Side-chain replacements in an antibody Fv against bacterial acyl carrier protein

The surface covered by this antibody Fv was a mostly helical face of bacterial acyl carrier protein, where exposed leucine, isoleucine and threonine side chains lay among aspartates and glutamates. Every structure and binding effect here was computed, and none was measured.

Target sequence: MSDDVFAAVARLLREELDLAGELRPEMRLVEDLELDSIRLLTLATAVEDRFFICLDEADEEAIVTLGDLVAVIAARRGGRDGE

Starting Fv: VH: QVQLQESGPGLVAPSQSLSITCTVSGFSLSKKYMNWVRQPPGKGLEWLGMIFGNGLITYNSALKSRLSISKDNSKSQVFLKMNSLHTDDTARYYCARIDSRGMAYWGQGTTVTVSS VL: DIVLTQSPASLSASVGETVTITCRASGNVKKYLAWYQQKQGKSPQLLVYYASKLADGVPSRFSGSGSGTQYSLKINSLQPDDFGSYYCQHSYTSLTFGGGTKLEIK

In silico complex, binder last:
Amino acid sequence: MSDDVFAAVARLLREELDLAGELRPEMRLVEDLELDSIRLLTLATAVEDRFFICLDEADEEAIVTLGDLVAVIAARRGGRDGE
Amino acid sequence: QVQLQESGPGLVAPSQSLSITCTVSGFSLSKKYMNWVRQPPGKGLEWLGMIFGNGLITYNSALKSRLSISKDNSKSQVFLKMNSLHTDDTARYYCARIDSRGMAYWGQGTTVTVSS
Amino acid sequence: DIVLTQSPASLSASVGETVTITCRASGNVKKYLAWYQQKQGKSPQLLVYYASKLADGVPSRFSGSGSGTQYSLKINSLQPDDFGSYYCQHSYTSLTFGGGTKLEIK
């Protein structure tokens, strides 16, 4: 997991979702960051737009923590242009 | 092909409850953002609530005390229940799917009339 | 809750004219704003998402713009098929719709 991807996601959370406070990879999006269904939709929209990726259903199923989200973004960015 | 179809009671008495079912096909409900929207005759669109995942729901705050949204992923169905009906709850009720590119998929809606 | 105020509430225009419909939000919606067209008796159809991105199949004579609390939908060179109602909707903290704008043929 790249520190620059984590930093970019943390910046996105602060800018687009107005999240404040410390962000750690183990934090769960719903239980720890307290995102409701609207905030999760906003997050998905912002991630796809900022990183130029498409999240599929398997990606969304795998994402529970902030670290999971970062890992999916890193994997999709590395493969997007070669696909 | 993505399809959404609402079915409801048509006519309901005031003070009773409304139940509407949205049956979907062409996609799995499990990780989709599903919505209820209503439109009274001659009036605008009013969002009622959204359900995602294992039942994570956001309701329209003005109506939250009267609304319940649920789903059954295995039956490809989303449910709306509204309690304590008033005549101004008369509307066409839509289900719709939203994603990062907006609310592009709508059912045709079902009309519910609240009248004694 | 963020409220969306559309203006005008109704508008008459001729084929070939250019019109602009506005949507003012009571709080910053950060471009999480969409526009829908609804023809009488039909379900709404998405036109624009994220303030300015056209939905698939929407003609380029439609354009959205804005940021913060002020958003607009512009329709260049009106066609007969463009008459109907238009709604803005934010998706930032709720999925609130504006009150609508009815576009009628002059």
């Amino acid at each position: 997991m790249s520190d620059d991807v984590f930093a970019a996601v943390a910046r996105l959370l602060r800018e687009e979702l107005d999240l404040a406070g410390e962000l750690r990879p183990e934090m769960r999006l719903v239980e720890d960051l307290e995102l409701d269904s609207i905030r999760l939709l906003t997050l998905a929209t912002a991630v796809e737009d900022r990183f130029f990726i498409c999240l599929d259903e398997a990606d969304e199923e795998a994402i529970v923590t902030l670290g999971d989200l970062v890992a999916v973004i890193a994997a999709r960015r590395g493969g997007r242009d070669g696909e | 092909q993505v399809q959404l179809q609402e079915s409801g009671p048509g006519l309901v008495a005031p003070s009773q409850s409304l139940s509407i079912t949205c049956t979907v096909s062409g996609f799995s409900l499990s990780k989709k953002y599903m919505n209820w929207v209503r439109q009274p005759p001659g009036k605008g669109l009013e969002w009622l609530g959204m359900i995602f995942g294992n039942g994570l729901i956001t309701y329209n705050s003005a109506l939250k005390s009267r609304l319940s949204i649920s789903k059954d992923n295995s039956k490809s169905q989303v449910f709306l229940k509204m309690n304590s009906l008033h005549t101004d709850d008369t509307a066409r009720y839509y289900c719709a799917r939203i994603d990062s590119r907006g609310m592009a998929y709508w059912g045709q809606g079902t009309t519910v009339t609240v009248s004694s | 809750d963020i409220v969306l105020t559309q203006s005008p509430a109704s508008l008459s225009a001729s084929v070939g004219e250019t019109v602009t419909i506005t949507c003012r939000a009571s709080g910053n919606v950060k471009k999480y704003l969409a526009w829908y067209q609804q023809k009488q008796g039909k379900s709404p159809q998405l036109l624009v998402y994220y303030a300015s991105k056209l939905a698939d199949g929407v003609p380029s004579r439609f354009s959205g713009s804005g940021s913060g609390t002020q958003y607009s939908l512009k329709i260049n060179s009106l066609q007969p098929d463009d008459f109907g109602s238009y709604y803005c909707q934010h998706s930032y903290t709720s999925l609130t719709f504006g009150g609508g704008t009815k576009l009628e043929i002059k």

HC and LC mark the binder's heavy and light chains, numbered sequentially rather than by an antibody scheme. Residues without either tag belong to the target. Each step was made on, and compared with, the best design so far, called the baseline.

Step 1 combined HC F52L in CDR-H2 with LC Y32R in CDR-L1, and this variant's predicted hold on the target was far weaker. HC Leu52 still lay against Leu40 and also reached Ser37. LC Tyr32 had hydrogen-bonded to Glu16 and covered Thr42 and Thr45, whereas arginine offered only a salt bridge to Glu16. The charge may have been poor compensation for the ring, though either replacement could have been responsible.

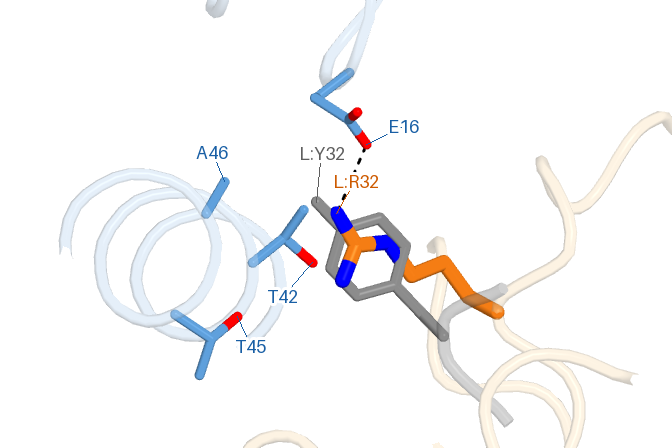
LC Y32R is shown with Glu16, Thr42 and Thr45, with the old side chain gray, the new one orange and target residues blue. Throughout, dashed lines are the polar contacts of just the one model drawn; the text goes by what most predictions agree on, which may be fewer bonds.

Step 2 paired HC F52K with LC Y92K in CDR-L3, and the expected result was a large loss of binding. HC Lys52 stayed on Leu40. LC Tyr92 had rested against Glu16, Arg39 and Thr42, hydrogen-bonding to Asp18, to the Glu16 backbone and, through its own backbone, to Arg39. Lysine merely grazed Ile38 and Thr42, so the loss of that network plausibly contributed.

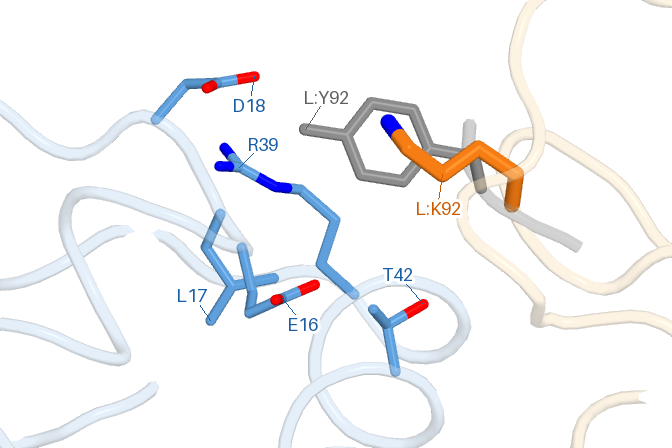
LC Y92K is shown with Glu16, Asp18, Arg39 and Thr42.

Step 3, HC S100Y in CDR-H3 plus LC Y92F, was predicted to be strongly detrimental to binding. HC Tyr100 kept serine's contact with Thr45 but not its hydrogen bond to Glu48. LC Phe92, lacking the hydroxyl, held on only to Arg39. The salt bridge from HC Lys32 to Glu57 also disappeared, so polar contacts suffered on both chains.

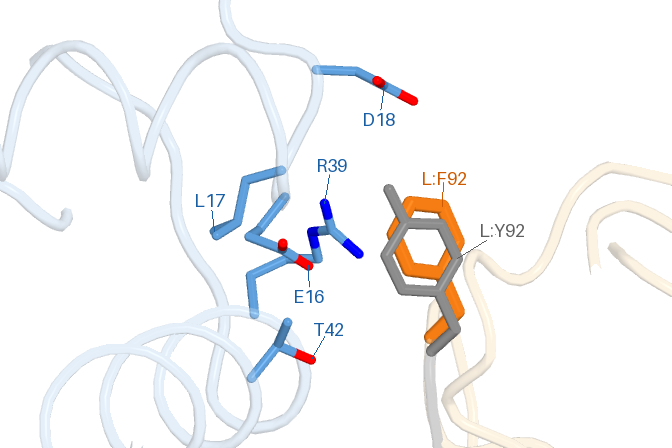
LC Y92F appears beside Glu16, Asp18, Arg39 and Thr42.

In the HC S28P variant of step 4, the modelled hold was weaker. This CDR-H1 serine had only brushed Glu57, and proline made no lasting contact. Proline restricts the backbone and may have disturbed the loop, but the contacts alone did not explain the drop.

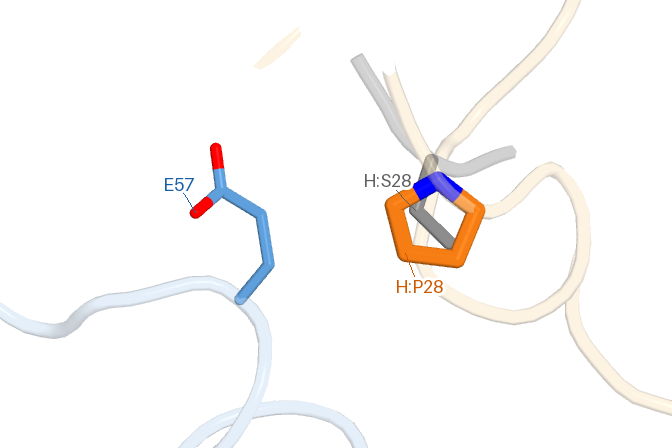
HC S28P is shown with Glu57.

Step 5 put HC S28D at the same position, with a loss of binding as the computed result. Aspartate found no stable partner, while HC Lys31 left Glu61 and HC Leu56 left Val30. Since both proline and aspartate fared worse, this loop may prefer a small, neutral, polar residue here.

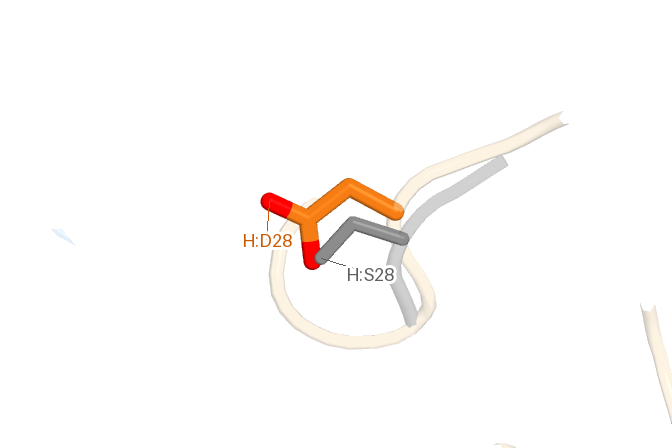
HC S28D is shown with the old binder laid onto the new pose and no target residue near enough to draw.

Step 6, HC Y33N in CDR-H1 with HC T58S in CDR-H2, was expected to harm binding severely. HC Tyr33 had covered Leu40 and Leu41 and hydrogen-bonded to the Leu41 backbone, and asparagine kept none of this. HC Ser58 preserved threonine's hydrogen bond to Ser37 and its contact with Ile38. Removing the ring from the leucines was therefore the likelier cause, although it was not tested alone.

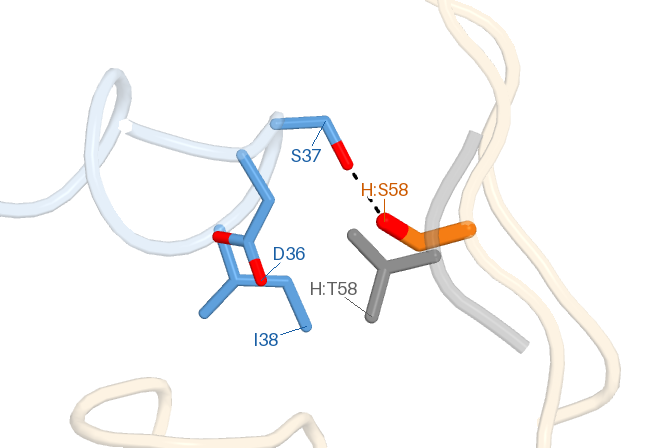
HC T58S is shown with Asp36, Ser37 and Ile38.

Step 7 combined HC I98K in CDR-H3 with LC Y92F, and the predicted grip was much weaker. HC Lys98 touched Leu41 as isoleucine had, but brought a charge to a nonpolar spot. LC Phe92 lost the tyrosine's hydrogen bonds and only skimmed the target. Either change could have been costly.

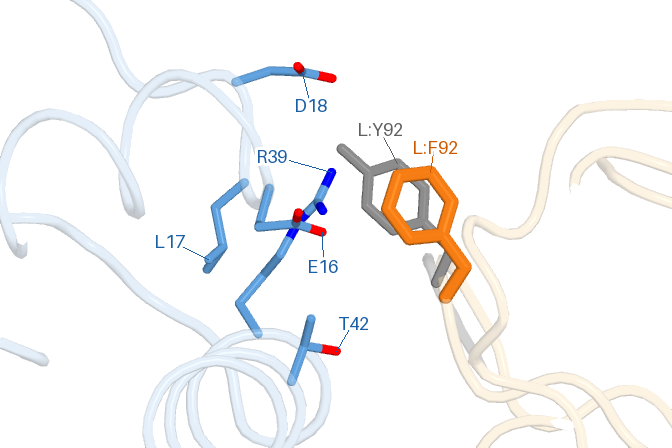
LC Y92F is drawn with Glu16, Leu17, Asp18, Arg39 and Thr42.

Step 8 gave the binder LC K30E in CDR-L1, and a large loss of binding was predicted. The lysine had formed a salt bridge with Asp18 and a hydrogen bond to the Glu15 backbone. Glutamate made neither and placed a negative charge near Glu16, while LC Tyr92 lost its packing against Arg39 and Thr42. This single replacement suggested that charge matching matters along this acidic edge.

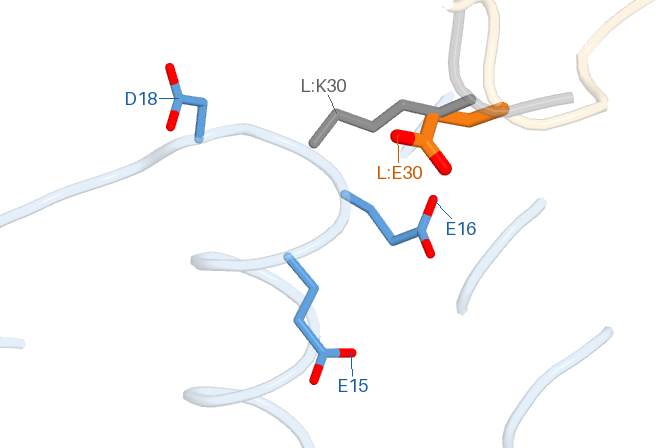
LC K30E is shown with Glu15, Glu16 and Asp18.

Step 9, HC F52Y, was predicted to benefit binding. The ring remained against Leu40, and the added hydroxyl formed a hydrogen bond to Glu60. Tyrosine apparently suited the boundary between nonpolar and acidic surface, adding a polar contact without giving up packing. This design became the baseline.

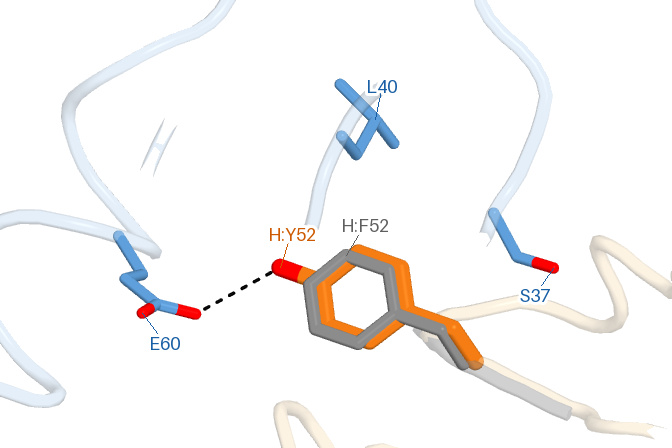
HC F52Y is shown with Ser37, Leu40 and Glu60.

In step 10, the variant with LC Y92H and LC L95K, both in CDR-L3, had a far weaker computed hold. Histidine came only into glancing contact with Asp18 and Ile38, reproducing none of the tyrosine's hydrogen bonds. LC Lys95 lay against Ile38, which leucine had hardly reached, but a charged side chain there may have carried its own cost.

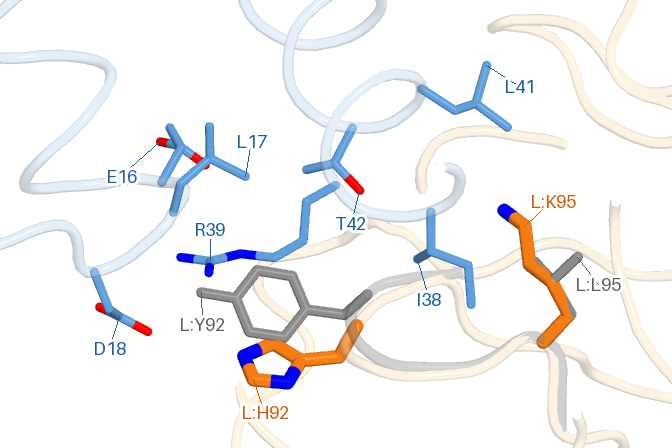
LC Y92H and LC L95K are shown with Glu16, Asp18, Ile38, Arg39 and Thr42.

Step 11 introduced HC K31W in CDR-H1 and LC Y50N in CDR-L2, and the expected result was improved binding. Tryptophan lay across Glu57, Glu60 and Glu61 as lysine had, perhaps covering their aliphatic stems more fully. LC Asn50 gave up tyrosine's contact with Asp49 and only grazed Thr45. Elsewhere, HC Ser28 took over from HC Ser30 in hydrogen-bonding to Glu57, HC Thr58 gained a bond to the Ser37 backbone, and LC Leu95 settled onto Ile38. Neither replacement could be credited alone, and both joined the baseline.

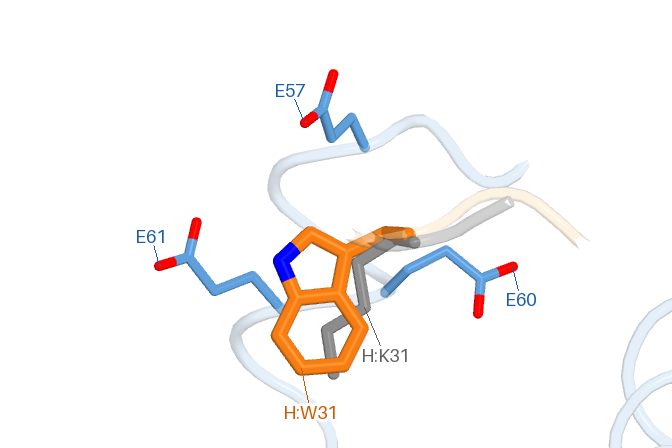
HC K31W is shown with Glu57, Glu60 and Glu61.

Step 12, HC Y52R, was modelled as detrimental relative to that baseline. Arginine kept the Leu40 contact and turned the Glu60 hydrogen bond into a salt bridge, but HC Tyr33 came off Leu40 and HC Ser28 lost its bond to Glu57. A rigid ring may have supported the neighboring contacts better than a flexible charged chain.

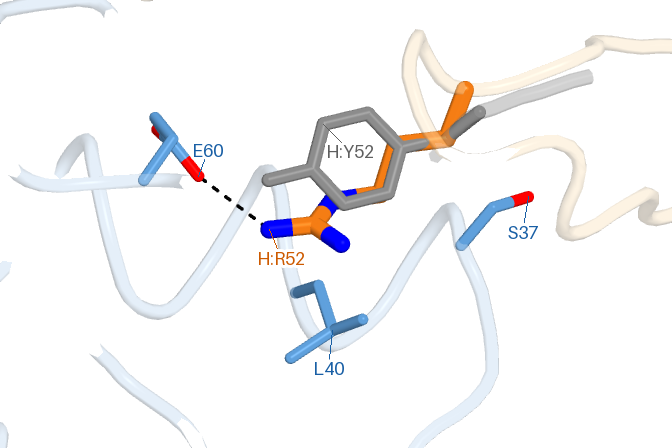
HC Y52R is shown with Ser37, Leu40 and Glu60.

With HC L56F in CDR-H2 and HC D99E in CDR-H3, step 13 had a much weaker predicted hold. Phenylalanine kept leucine's contacts with Val30 and Leu40 but not those with Asp36 and Ser37. HC Asp99 had scarcely met Leu41, and glutamate had no consistent partner. HC Arg101 now engaged Leu41 and Thr42, while HC Ser100 left Thr45 and HC Tyr33 left Leu40, hinting at a rearranged loop.

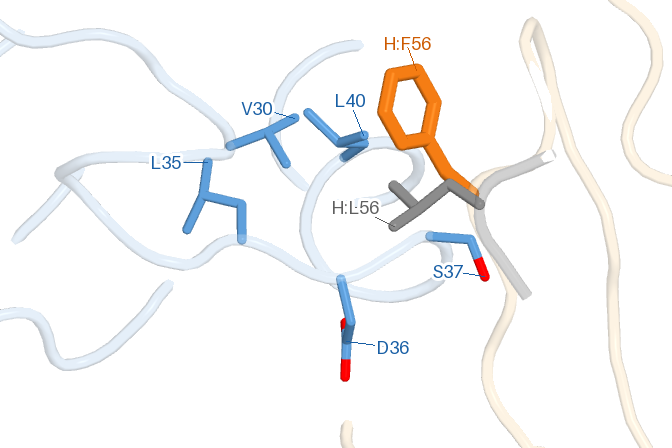
HC L56F is shown with Val30, Asp36, Ser37 and Leu40.

Step 14 made HC D99W alone, and the computed result was a large loss of binding. Tryptophan did not settle on the target either. Again HC Arg101 engaged Leu41 and Thr42 and HC Tyr33 left Leu40, and this time HC Trp31 lost Glu60. The recurring pattern suggested that HC Asp99 helped organize CDR-H3, despite contributing little direct contact.

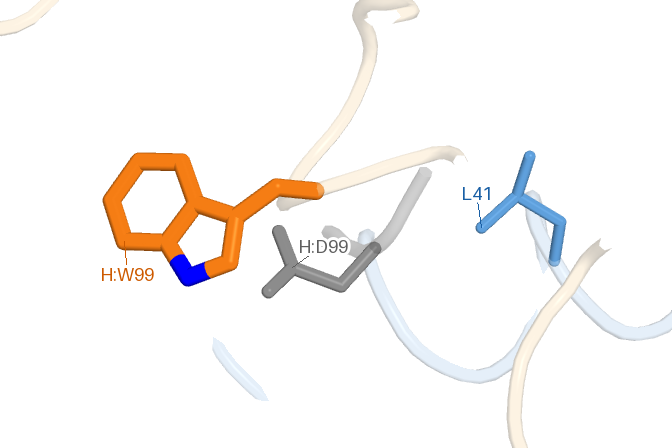
HC D99W is shown with Leu41.

Step 15, LC Y32S, was predicted to be detrimental to binding. Serine lost the hydrogen bond to Glu16 and the packing against Thr42 and Thr45, and the LC Tyr92 backbone lost its bond to Thr42. As in step 1, this pointed to the value of a ring over the threonines.

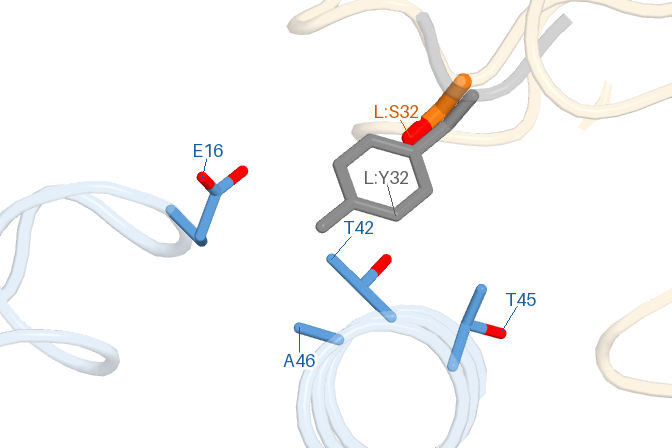
LC Y32S is shown with Glu16, Thr42 and Thr45.

The best design overall came from step 11 and carried HC K31W, HC F52Y and LC Y50N. It was predicted to bind better than the starting Fv, with a confidently modelled interface.

Final Fv: VH: QVQLQESGPGLVAPSQSLSITCTVSGFSLSWKYMNWVRQPPGKGLEWLGMIYGNGLITYNSALKSRLSISKDNSKSQVFLKMNSLHTDDTARYYCARIDSRGMAYWGQGTTVTVSS VL: DIVLTQSPASLSASVGETVTITCRASGNVKKYLAWYQQKQGKSPQLLVYNASKLADGVPSRFSGSGSGTQYSLKINSLQPDDFGSYYCQHSYTSLTFGGGTKLEIK

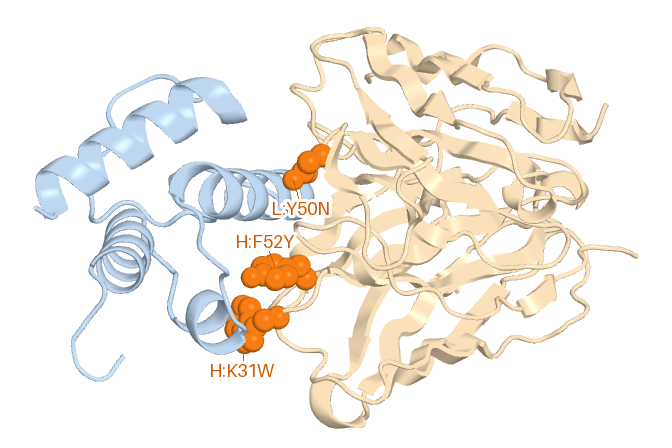
The whole final complex is shown with the target pale blue, the binder pale orange and the side chains that differ from the start as orange spheres.

Overall, the predictions favored aromatic and aliphatic cover for Ile38, Leu40 and Leu41, supplied by HC Tyr33, HC Trp47, HC Met50, HC Leu56, HC Ile98 and LC Leu95. Where that patch met acidic residues, they favored tyrosines that could both pack and hydrogen-bond, namely HC Tyr52, LC Tyr32 and LC Tyr92, though the last was only ever replaced alongside another residue. Around the rim, the preferred design kept LC Lys30 at Asp18, LC Lys53 at Asp49 and HC Lys32 at Glu57, with HC Trp31 over the glutamates and small hydroxyl side chains at HC 28, HC 58 and HC 100.

The predictions argued against an acidic residue at LC 30, against disturbing HC Ser28 or HC Asp99, and against trading interface rings for lysine or arginine. Even on this acidic target, the variants that gained a salt bridge at the expense of a tyrosine were predicted to bind less well.